# Nanobody substitutions against a Chloroflexota nucleotidyltransferase domain

A binder at this site had to cover exposed hydrophobic side chains while also accommodating the carboxylates and backbone polar groups around them, which are costly to strip of water. The target was a polymerase beta nucleotidyltransferase domain-containing protein from Chloroflexota, possibly a single domain of it, and the binder was a nanobody (VHH). All structures and binding effects described here were predicted by computation, not measured.

Target sequence: MSRRIDWQKTIPIWEGNQKIIVAWAFGSAQDGVVREGGDLDTAVFTTTPLTFNEQLTLLGKLQAALQFEDVDLVILNEANPILRFEAVSGKRLFCRDLSAMAGFVSLTAREYEDEMAQWQMALQKYH

Starting nanobody: QVQLQESGGGLVQAGGSLRLSCAASGNILRINPMGWYRQAPGKEREFVAAISYGGSADYADSVKGRFTISRDNAKNTVYLQMNSLKPEDTAVYYCASNYARYWGQGTQVTVSS

This is the structural model for those sequences.
Amino acid sequence: MSRRIDWQKTIPIWEGNQKIIVAWAFGSAQDGVVREGGDLDTAVFTTTPLTFNEQLTLLGKLQAALQFEDVDLVILNEANPILRFEAVSGKRLFCRDLSAMAGFVSLTAREYEDEMAQWQMALQKYH
Amino acid sequence: QVQLQESGGGLVQAGGSLRLSCAASGNILRINPMGWYRQAPGKEREFVAAISYGGSADYADSVKGRFTISRDNAKNTVYLQMNSLKPEDTAVYYCASNYARYWGQGTQVTVSS
């Protein structure tokens, strides 16, 4: 069974927090349709990393706006390269600075390619 | 999807030290942040410490300067070094991740006078 959520309800949250440069929805619910037991996945690129309390406050606002409890929040500034690449390949919800976003996405793609190259080399190892 | 397993709890004298470990398994690429909560008998679960994938750490005021959280990303494990332990630190310590989405089963820490 599926539910529909409205990502547009998050826009005031992103706009109202000056640390947030870009926000994305990613994962299986990025189109606004979530399966029973599924999660809503969100990610942000920020001017500086958020403290844990700032992350909790942001998460609570998202849960309230979306009327959905199982919301995940990723602070891309300090996320692993694989997760960063998945997130920036999702649906962009908000962007405050297009130049900063372009730089971050380009860097993310490069770091992802480097990670995948290391993975390829490990798979070619013989035992 | 995510499994968290604590270890390292036990009985220790006041002023002593313990190191807790939490190993994560399952969908480990999605684990962020990780941290520790604790619950004393008759009390609510309270935040202790959290650490991001990149190593940024936050602490409850009651443990600052005594507890240190760290992580080994290669092993998907976080550690809580607890120094200068007090009887008030007696609790079940729970590993948690993704803003308390996933929980371990808990490990007992008992600090005797």

Residues are numbered sequentially along each chain, without an antibody numbering scheme. Each trial was built on the best design so far and compared with it.

Trial 1. The substitution was Ser52 to Lys in the binder's CDR2, where the serine hydrogen bonded to target Glu78. What it produced was much weaker predicted binding, and it was dropped. No reliable arrangement of the complex emerged. Although lysine complements glutamate in charge, it may have been too long for a place where a short hydroxyl already reached its partner.

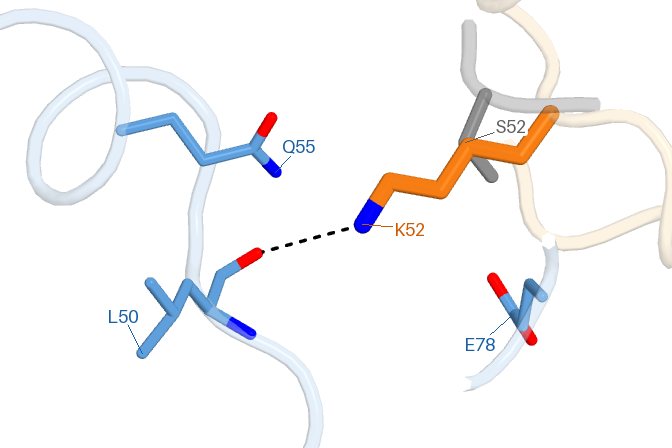
Binder Ser52 to Lys near target Leu50, Gln55 and Glu78, with the old side chain in gray, the new one in orange and target residues in blue. Only one of the repeated predictions is pictured each time, with dashes for its possible hydrogen bonds; the discussion ignores those that don't recur across predictions.

Trial 2. Binder Arg30, a CDR1 residue that formed salt bridges with target Asp41 and Glu86, was changed to Asn. With this substitution, predicted affinity fell sharply, and the arginine stayed. The binder could not be placed with confidence. Asparagine is short and neutral, so it probably could neither span those carboxylates nor offset their charge.

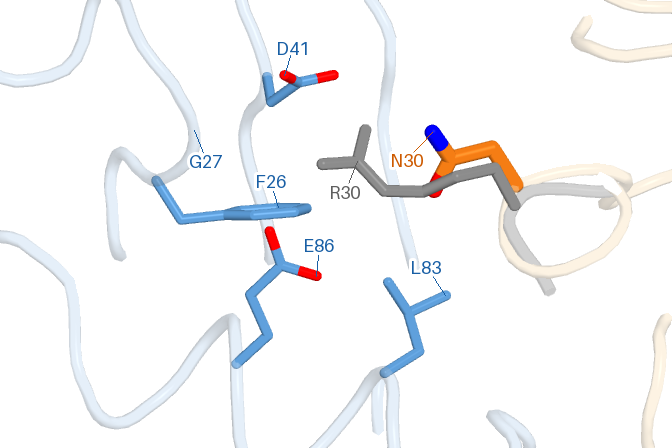
Binder Arg30 to Asn, shown with target Phe26, Asp41, Leu83 and Glu86.

Trial 3. Binder Pro33 to Asn in CDR1 was combined with Arg101 to Lys in CDR3. The proline lay against target Phe52, while the arginine paired with target Asp39, touched Asp70 and hydrogen bonded to the Val71 backbone. In this variant the modelled interaction was strengthened, and it became the best design so far. Asn33 still touched Phe52, and Lys101 formed salt bridges with both Asp39 and Asp70. Binder Asn32 also gained hydrogen bonds to target Asp72 and the Leu73 backbone. Better charge pairing or a less constrained CDR1 could have helped, but neither substitution was tested alone.

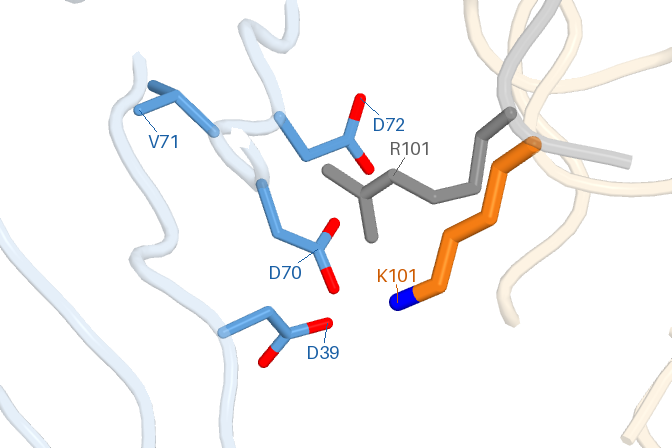
Binder Arg101 to Lys, shown with target Asp39, Asp70, Val71 and Asp72.

Trial 4. Here binder Asp58 to Met was examined. This CDR2 aspartate rested on target Thr51 and Phe52 and hydrogen bonded to the Phe52 backbone. Predicted binding was essentially unaffected, and Asp58 was retained. The methionine lay against target Phe52 and Leu56, while binder Ser56 took over the backbone hydrogen bond. Elsewhere, binder Phe47 lost touch with target Phe52, and binder Ser52 lost its bond to Glu78. The gains and losses appeared to cancel.

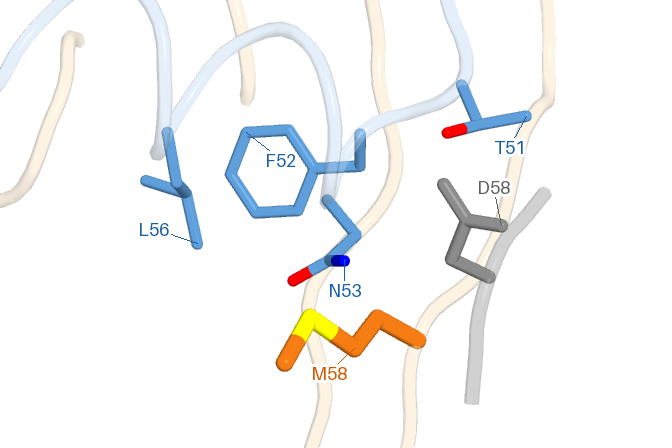
Binder Asp58 to Met, shown with target Thr51, Phe52, Asn53 and Leu56.

Trial 5. Binder Ser52, the hydrogen bond partner of target Glu78, was changed to Phe. The complex was predicted to form less readily, so the substitution was set aside. The ring touched target Phe52, Gln55 and Glu78 but had no hydroxyl to offer the carboxylate. The added surface apparently did not make up for replacing a small polar partner.

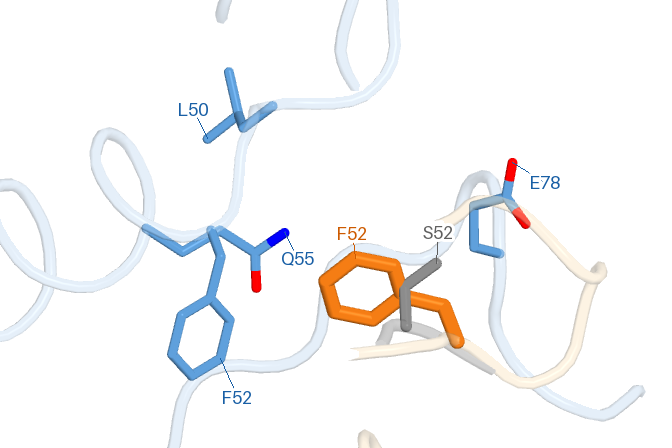
Binder Ser52 to Phe, shown with target Leu50, Phe52, Gln55 and Glu78.

Trial 6. Binder Tyr53 to Ser in CDR2 was combined with Tyr99 to Trp in CDR3. Tyr53 lay along target Glu78, Ala79 and Asn80. Tyr99 sat among target Phe52, Gln55, Leu59 and Leu73, hydrogen bonding to Gln55 and the Leu73 backbone. What the pair produced was far weaker computed binding, and both tyrosines were kept. The model gave no dependable complex. Serine removed an aromatic surface, while tryptophan added bulk and lacked the phenolic hydroxyl, so either could have been responsible.

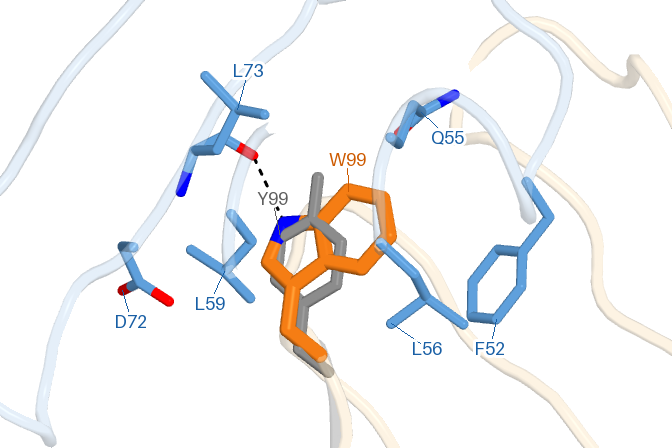
Binder Tyr99 to Trp, shown with target Phe52, Gln55, Leu56, Leu59 and Leu73.

Trial 7. The substitution was binder Asp58 to Glu, where the aspartate touched target Thr51 and Phe52 and bonded to the Phe52 backbone. With the longer acid, predicted affinity fell, and Asp58 stayed. Glutamate touched the same residues but lost the hydrogen bond, probably because the extra methylene displaced its carboxylate. Unlike in the methionine variant, no neighbor took over that bond.

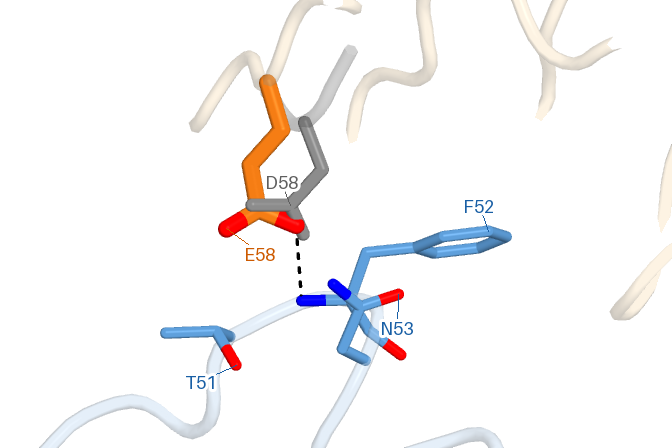
Binder Asp58 to Glu, shown with target Thr51, Phe52 and Asn53.

Trial 8. Binder Gly54, a CDR2 residue that only grazed target Glu78, was changed to Ala. In this variant the predicted interaction was strengthened, making it the best design so far. Ala54 rested against Glu78 and formed a hydrogen bond with it from backbone to backbone, although binder Tyr53 lost contact with that residue. Alanine has less conformational freedom than glycine and may have held the turn in a suitable shape.

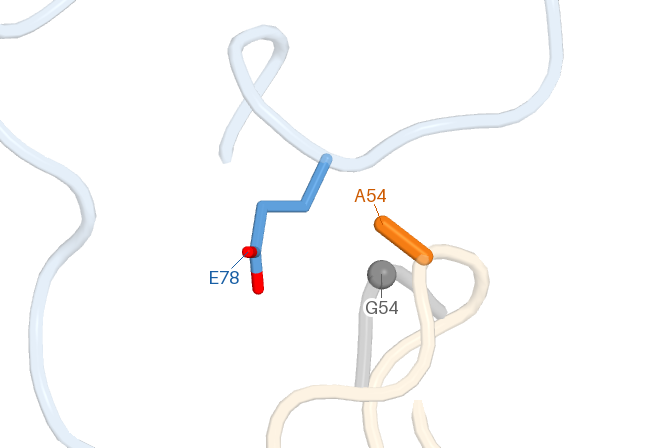
Binder Gly54 to Ala, shown with target Glu78.

Trial 9. Here binder Asn33 to Asp and Ala50 to Val were examined together. Both original residues, in CDR1 and CDR2 respectively, touched target Phe52. Modelled binding was greatly diminished, and neither substitution was kept. Neither new residue held a consistent contact with the target. CDR1 also gained contacts with target Ala79, Asn80 and Trp119, while binder Arg30 lost Asp41 and Asn32 lost its bonds to Asp72 and Leu73. A charge or a branched side chain beside the phenyl ring may have displaced the loop, but their effects could not be separated.

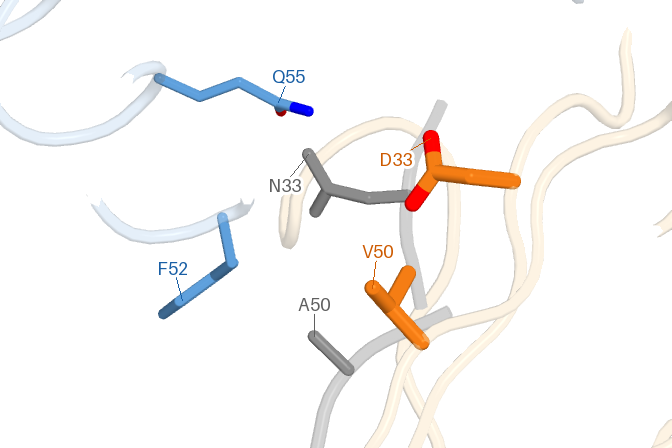
Binder Asn33 to Asp and Ala50 to Val, shown with target Phe52 and Gln55.

Trial 10. Binder Asn98, which hydrogen bonded from CDR3 to target Asp72, was changed to Arg. The complex was predicted to form far less readily, and the asparagine was retained. Arg98 did make salt bridges with target Asp39, Asp41 and Asp72. However, binder Asn32 traded its bonds to Asp72 and Leu73 for contacts with Ala79, Asn80 and Leu83, and binder Leu29 left target Ile82. The arginine seemed to disturb CDR1 while competing for acids already paired with binder Arg30 and Lys101.

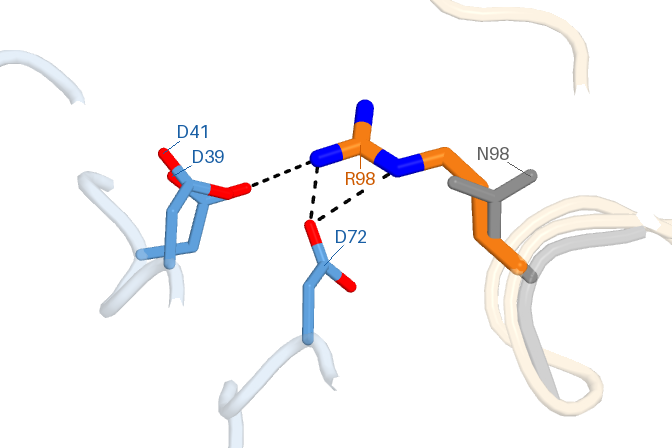
Binder Asn98 to Arg, shown with target Asp39, Asp41 and Asp72.

Trial 11. The substitution was binder Ser52 to Tyr, where the serine both touched and hydrogen bonded to target Glu78. What it produced was much weaker predicted binding, and it was discarded. Tyrosine lay against Glu78 and Gln55, but its hydroxyl bonded to Gln55, and binder Asn33 lost contact with target Phe52. A hydroxyl at this position apparently needed a short side chain to serve Glu78.

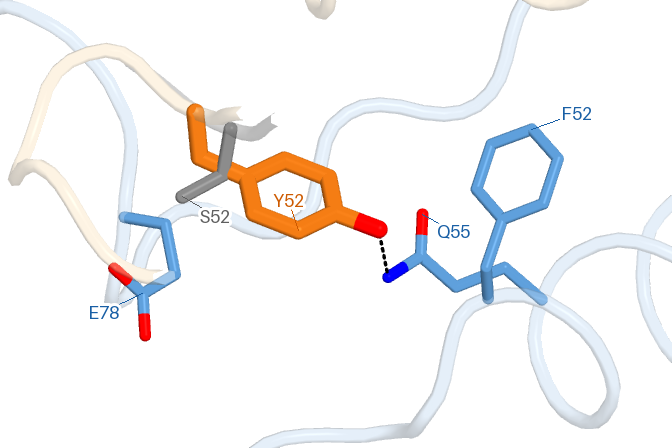
Binder Ser52 to Tyr, shown with target Phe52, Gln55 and Glu78.

Trial 12. Binder Ser56, another CDR2 hydrogen bond donor to target Glu78, was changed to Asp. With this substitution, computed affinity fell steeply, so the serine stayed. The prediction did not settle on a trustworthy complex. The likely cause was that a donor had been replaced by a negative charge facing another carboxylate.

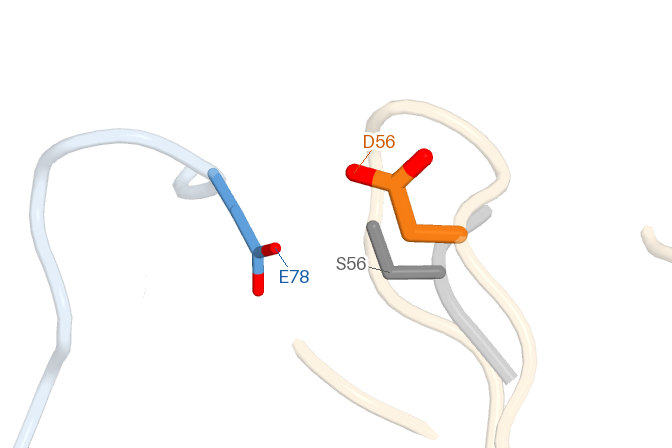
Binder Ser56 to Asp, shown with target Glu78.

Trial 13. The substitution was binder Ser52 to Asp, again replacing a hydroxyl bonded to target Glu78. In this variant the modelled interaction was severely weakened, and it was not carried forward. The aspartate sat close to Glu78, and binder Ala54 and Ser56 both lost their hydrogen bonds to that residue. Repulsion between like charges probably disrupted the whole arrangement around the glutamate.

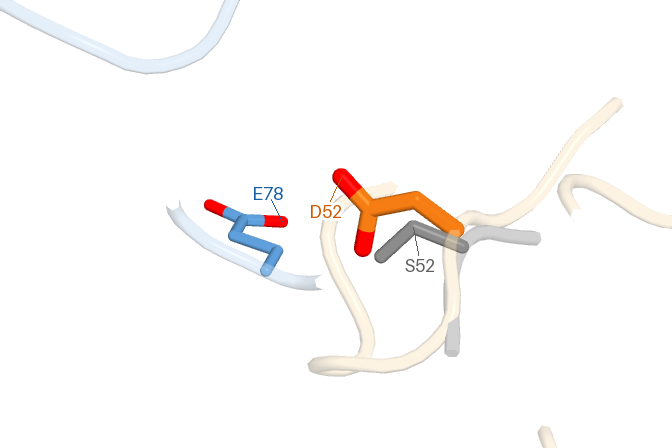
Binder Ser52 to Asp, shown with target Glu78.

Trial 14. Here binder Asn32 to Tyr was examined. This CDR1 asparagine touched target Val74 and hydrogen bonded to Asp72 and the Leu73 backbone. Predicted binding was diminished, and the tyrosine was dropped. It preserved those bonds and lay across Asp72, Leu73, Val74 and Leu83. Binder Lys101 gained a salt bridge to Asp72, while binder Asn98 lost its bond there and Asn33 left target Phe52. The contacts did not clearly explain the decline, though the ring may have been too bulky.

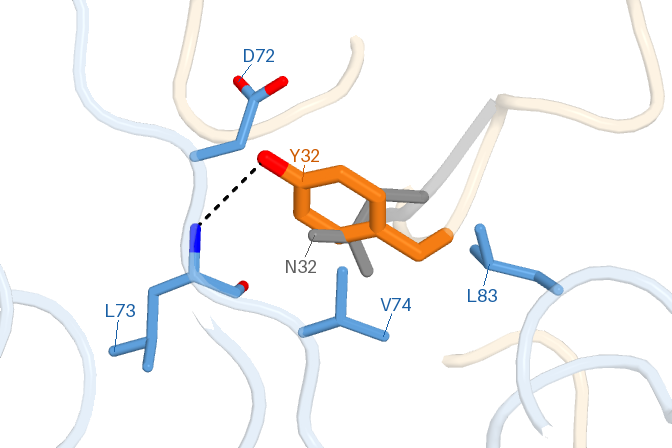
Binder Asn32 to Tyr, shown with target Asp72, Leu73, Val74 and Leu83.

Trial 15. Binder Asn32, with the same contacts to target Asp72, Leu73 and Val74, was changed to Ile. The complex was predicted to form more readily, and this became the best design so far. Isoleucine fitted against those residues without hydrogen bonding. As with tyrosine, binder Lys101 gained Asp72, Asn98 lost it and Asn33 left target Phe52, so these shifts could not explain the difference. A compact hydrophobic side chain probably suited this strand better than an amide or a large ring.

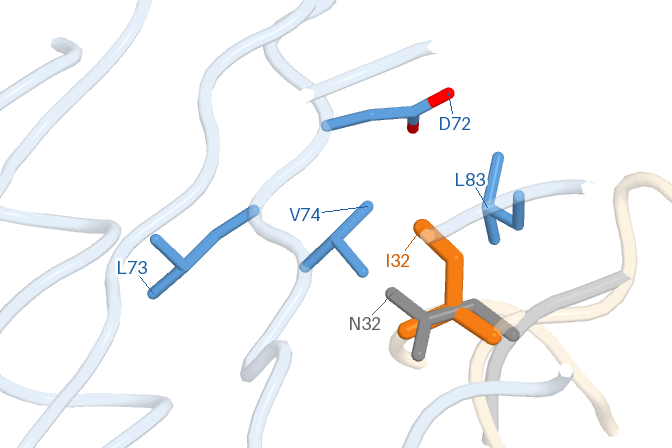
Binder Asn32 to Ile, shown with target Asp72, Leu73, Val74 and Leu83.

Trial 16. Binder Leu29 to Met was combined with Tyr53 to Arg. The CDR1 leucine touched target Ile82 and bonded through its backbone to Asn80, while the tyrosine covered target Ala79, Asn80 and Pro81. What the pair produced was far weaker predicted binding, and neither was kept. Met29 preserved the leucine's contacts and also leaned on Asn80. Arg53 touched Glu78, Ala79 and Asn80 but not Pro81, while binder Ser52 no longer rested against Glu78 and Ala54 lost its backbone bond. The losses clustered in CDR2, hinting at the arginine.

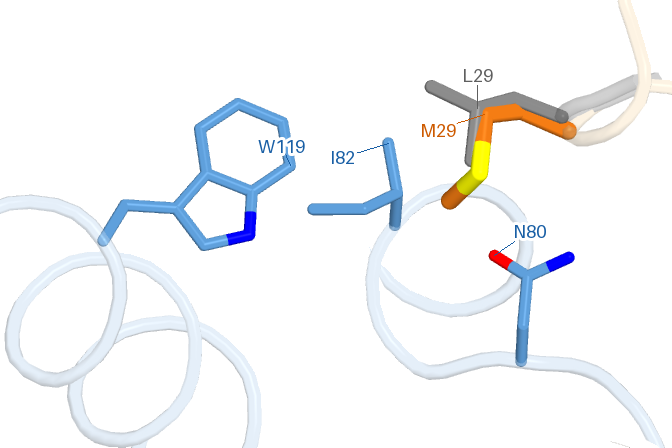
Binder Leu29 to Met, shown with target Asn80, Ile82 and Trp119.

Trial 17. Binder Tyr53 to Arg was made alone, replacing the ring over target Ala79, Asn80 and Pro81. With this substitution, predicted affinity fell sharply, and Tyr53 was retained. The arginine touched only Asn80, the same Ser52 and Ala54 contacts with Glu78 disappeared, and binder Leu29 left target Ile82. Arginine was therefore enough for a large loss, leaving the effect of Met29 uncertain. A flat ring probably supported CDR2 on this loop better than a flexible, charged chain.

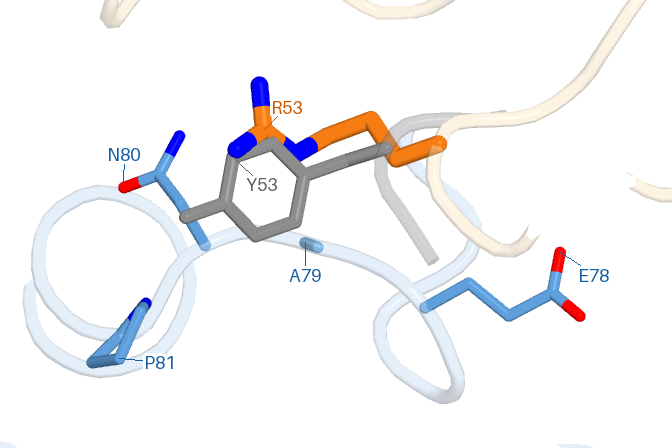
Binder Tyr53 to Arg, shown with target Glu78, Ala79, Asn80 and Pro81.

The best design overall came from trial 15 and carried Asn32 to Ile, Pro33 to Asn, Gly54 to Ala and Arg101 to Lys. It was predicted to bind far better than the starting nanobody, with a confidently modelled interface.

Final nanobody: QVQLQESGGGLVQAGGSLRLSCAASGNILRIINMGWYRQAPGKEREFVAAISYAGSADYADSVKGRFTISRDNAKNTVYLQMNSLKPEDTAVYYCASNYAKYWGQGTQVTVSS

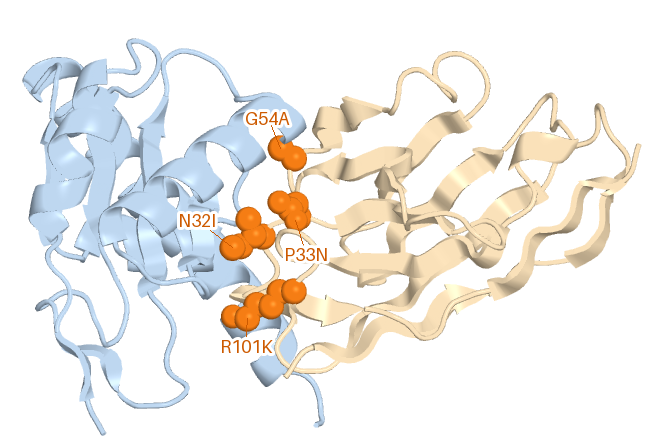
The whole final complex, with the target in pale blue, the binder in pale orange and side chains that differ from the start as orange spheres.

For this target, the predictions favored long cationic side chains at the acidic patches: binder Arg30 against target Asp41 and Glu86, and binder Lys101 against Asp39, Asp70 and Asp72. Target Glu78 was best served by small neutral residues, with binder Ser52 and Ser56 donating hydrogen bonds and Ala54 pairing with its backbone.

On the less polar surfaces, the favored design placed binder Tyr99 among target Phe52, Gln55, Leu56, Leu59 and Leu73, with binder Phe47, Ala50 and Asp58 also around Phe52. Methionine was tolerated at binder position 58. The predictions also favored a compact aliphatic residue at binder position 32 against target Leu73 and Val74, and retained binder Tyr53 over Ala79 to Pro81 and Leu29 against Ile82.

The predictions argued against acids facing target Glu78 and, on the binder, against long or bulky residues at position 52, loss of the charge at 30, tyrosine at 32, glutamate at 58 and arginine at 53 or 98. Added contacts, even salt bridges, did not ensure better predicted binding when they displaced existing ones.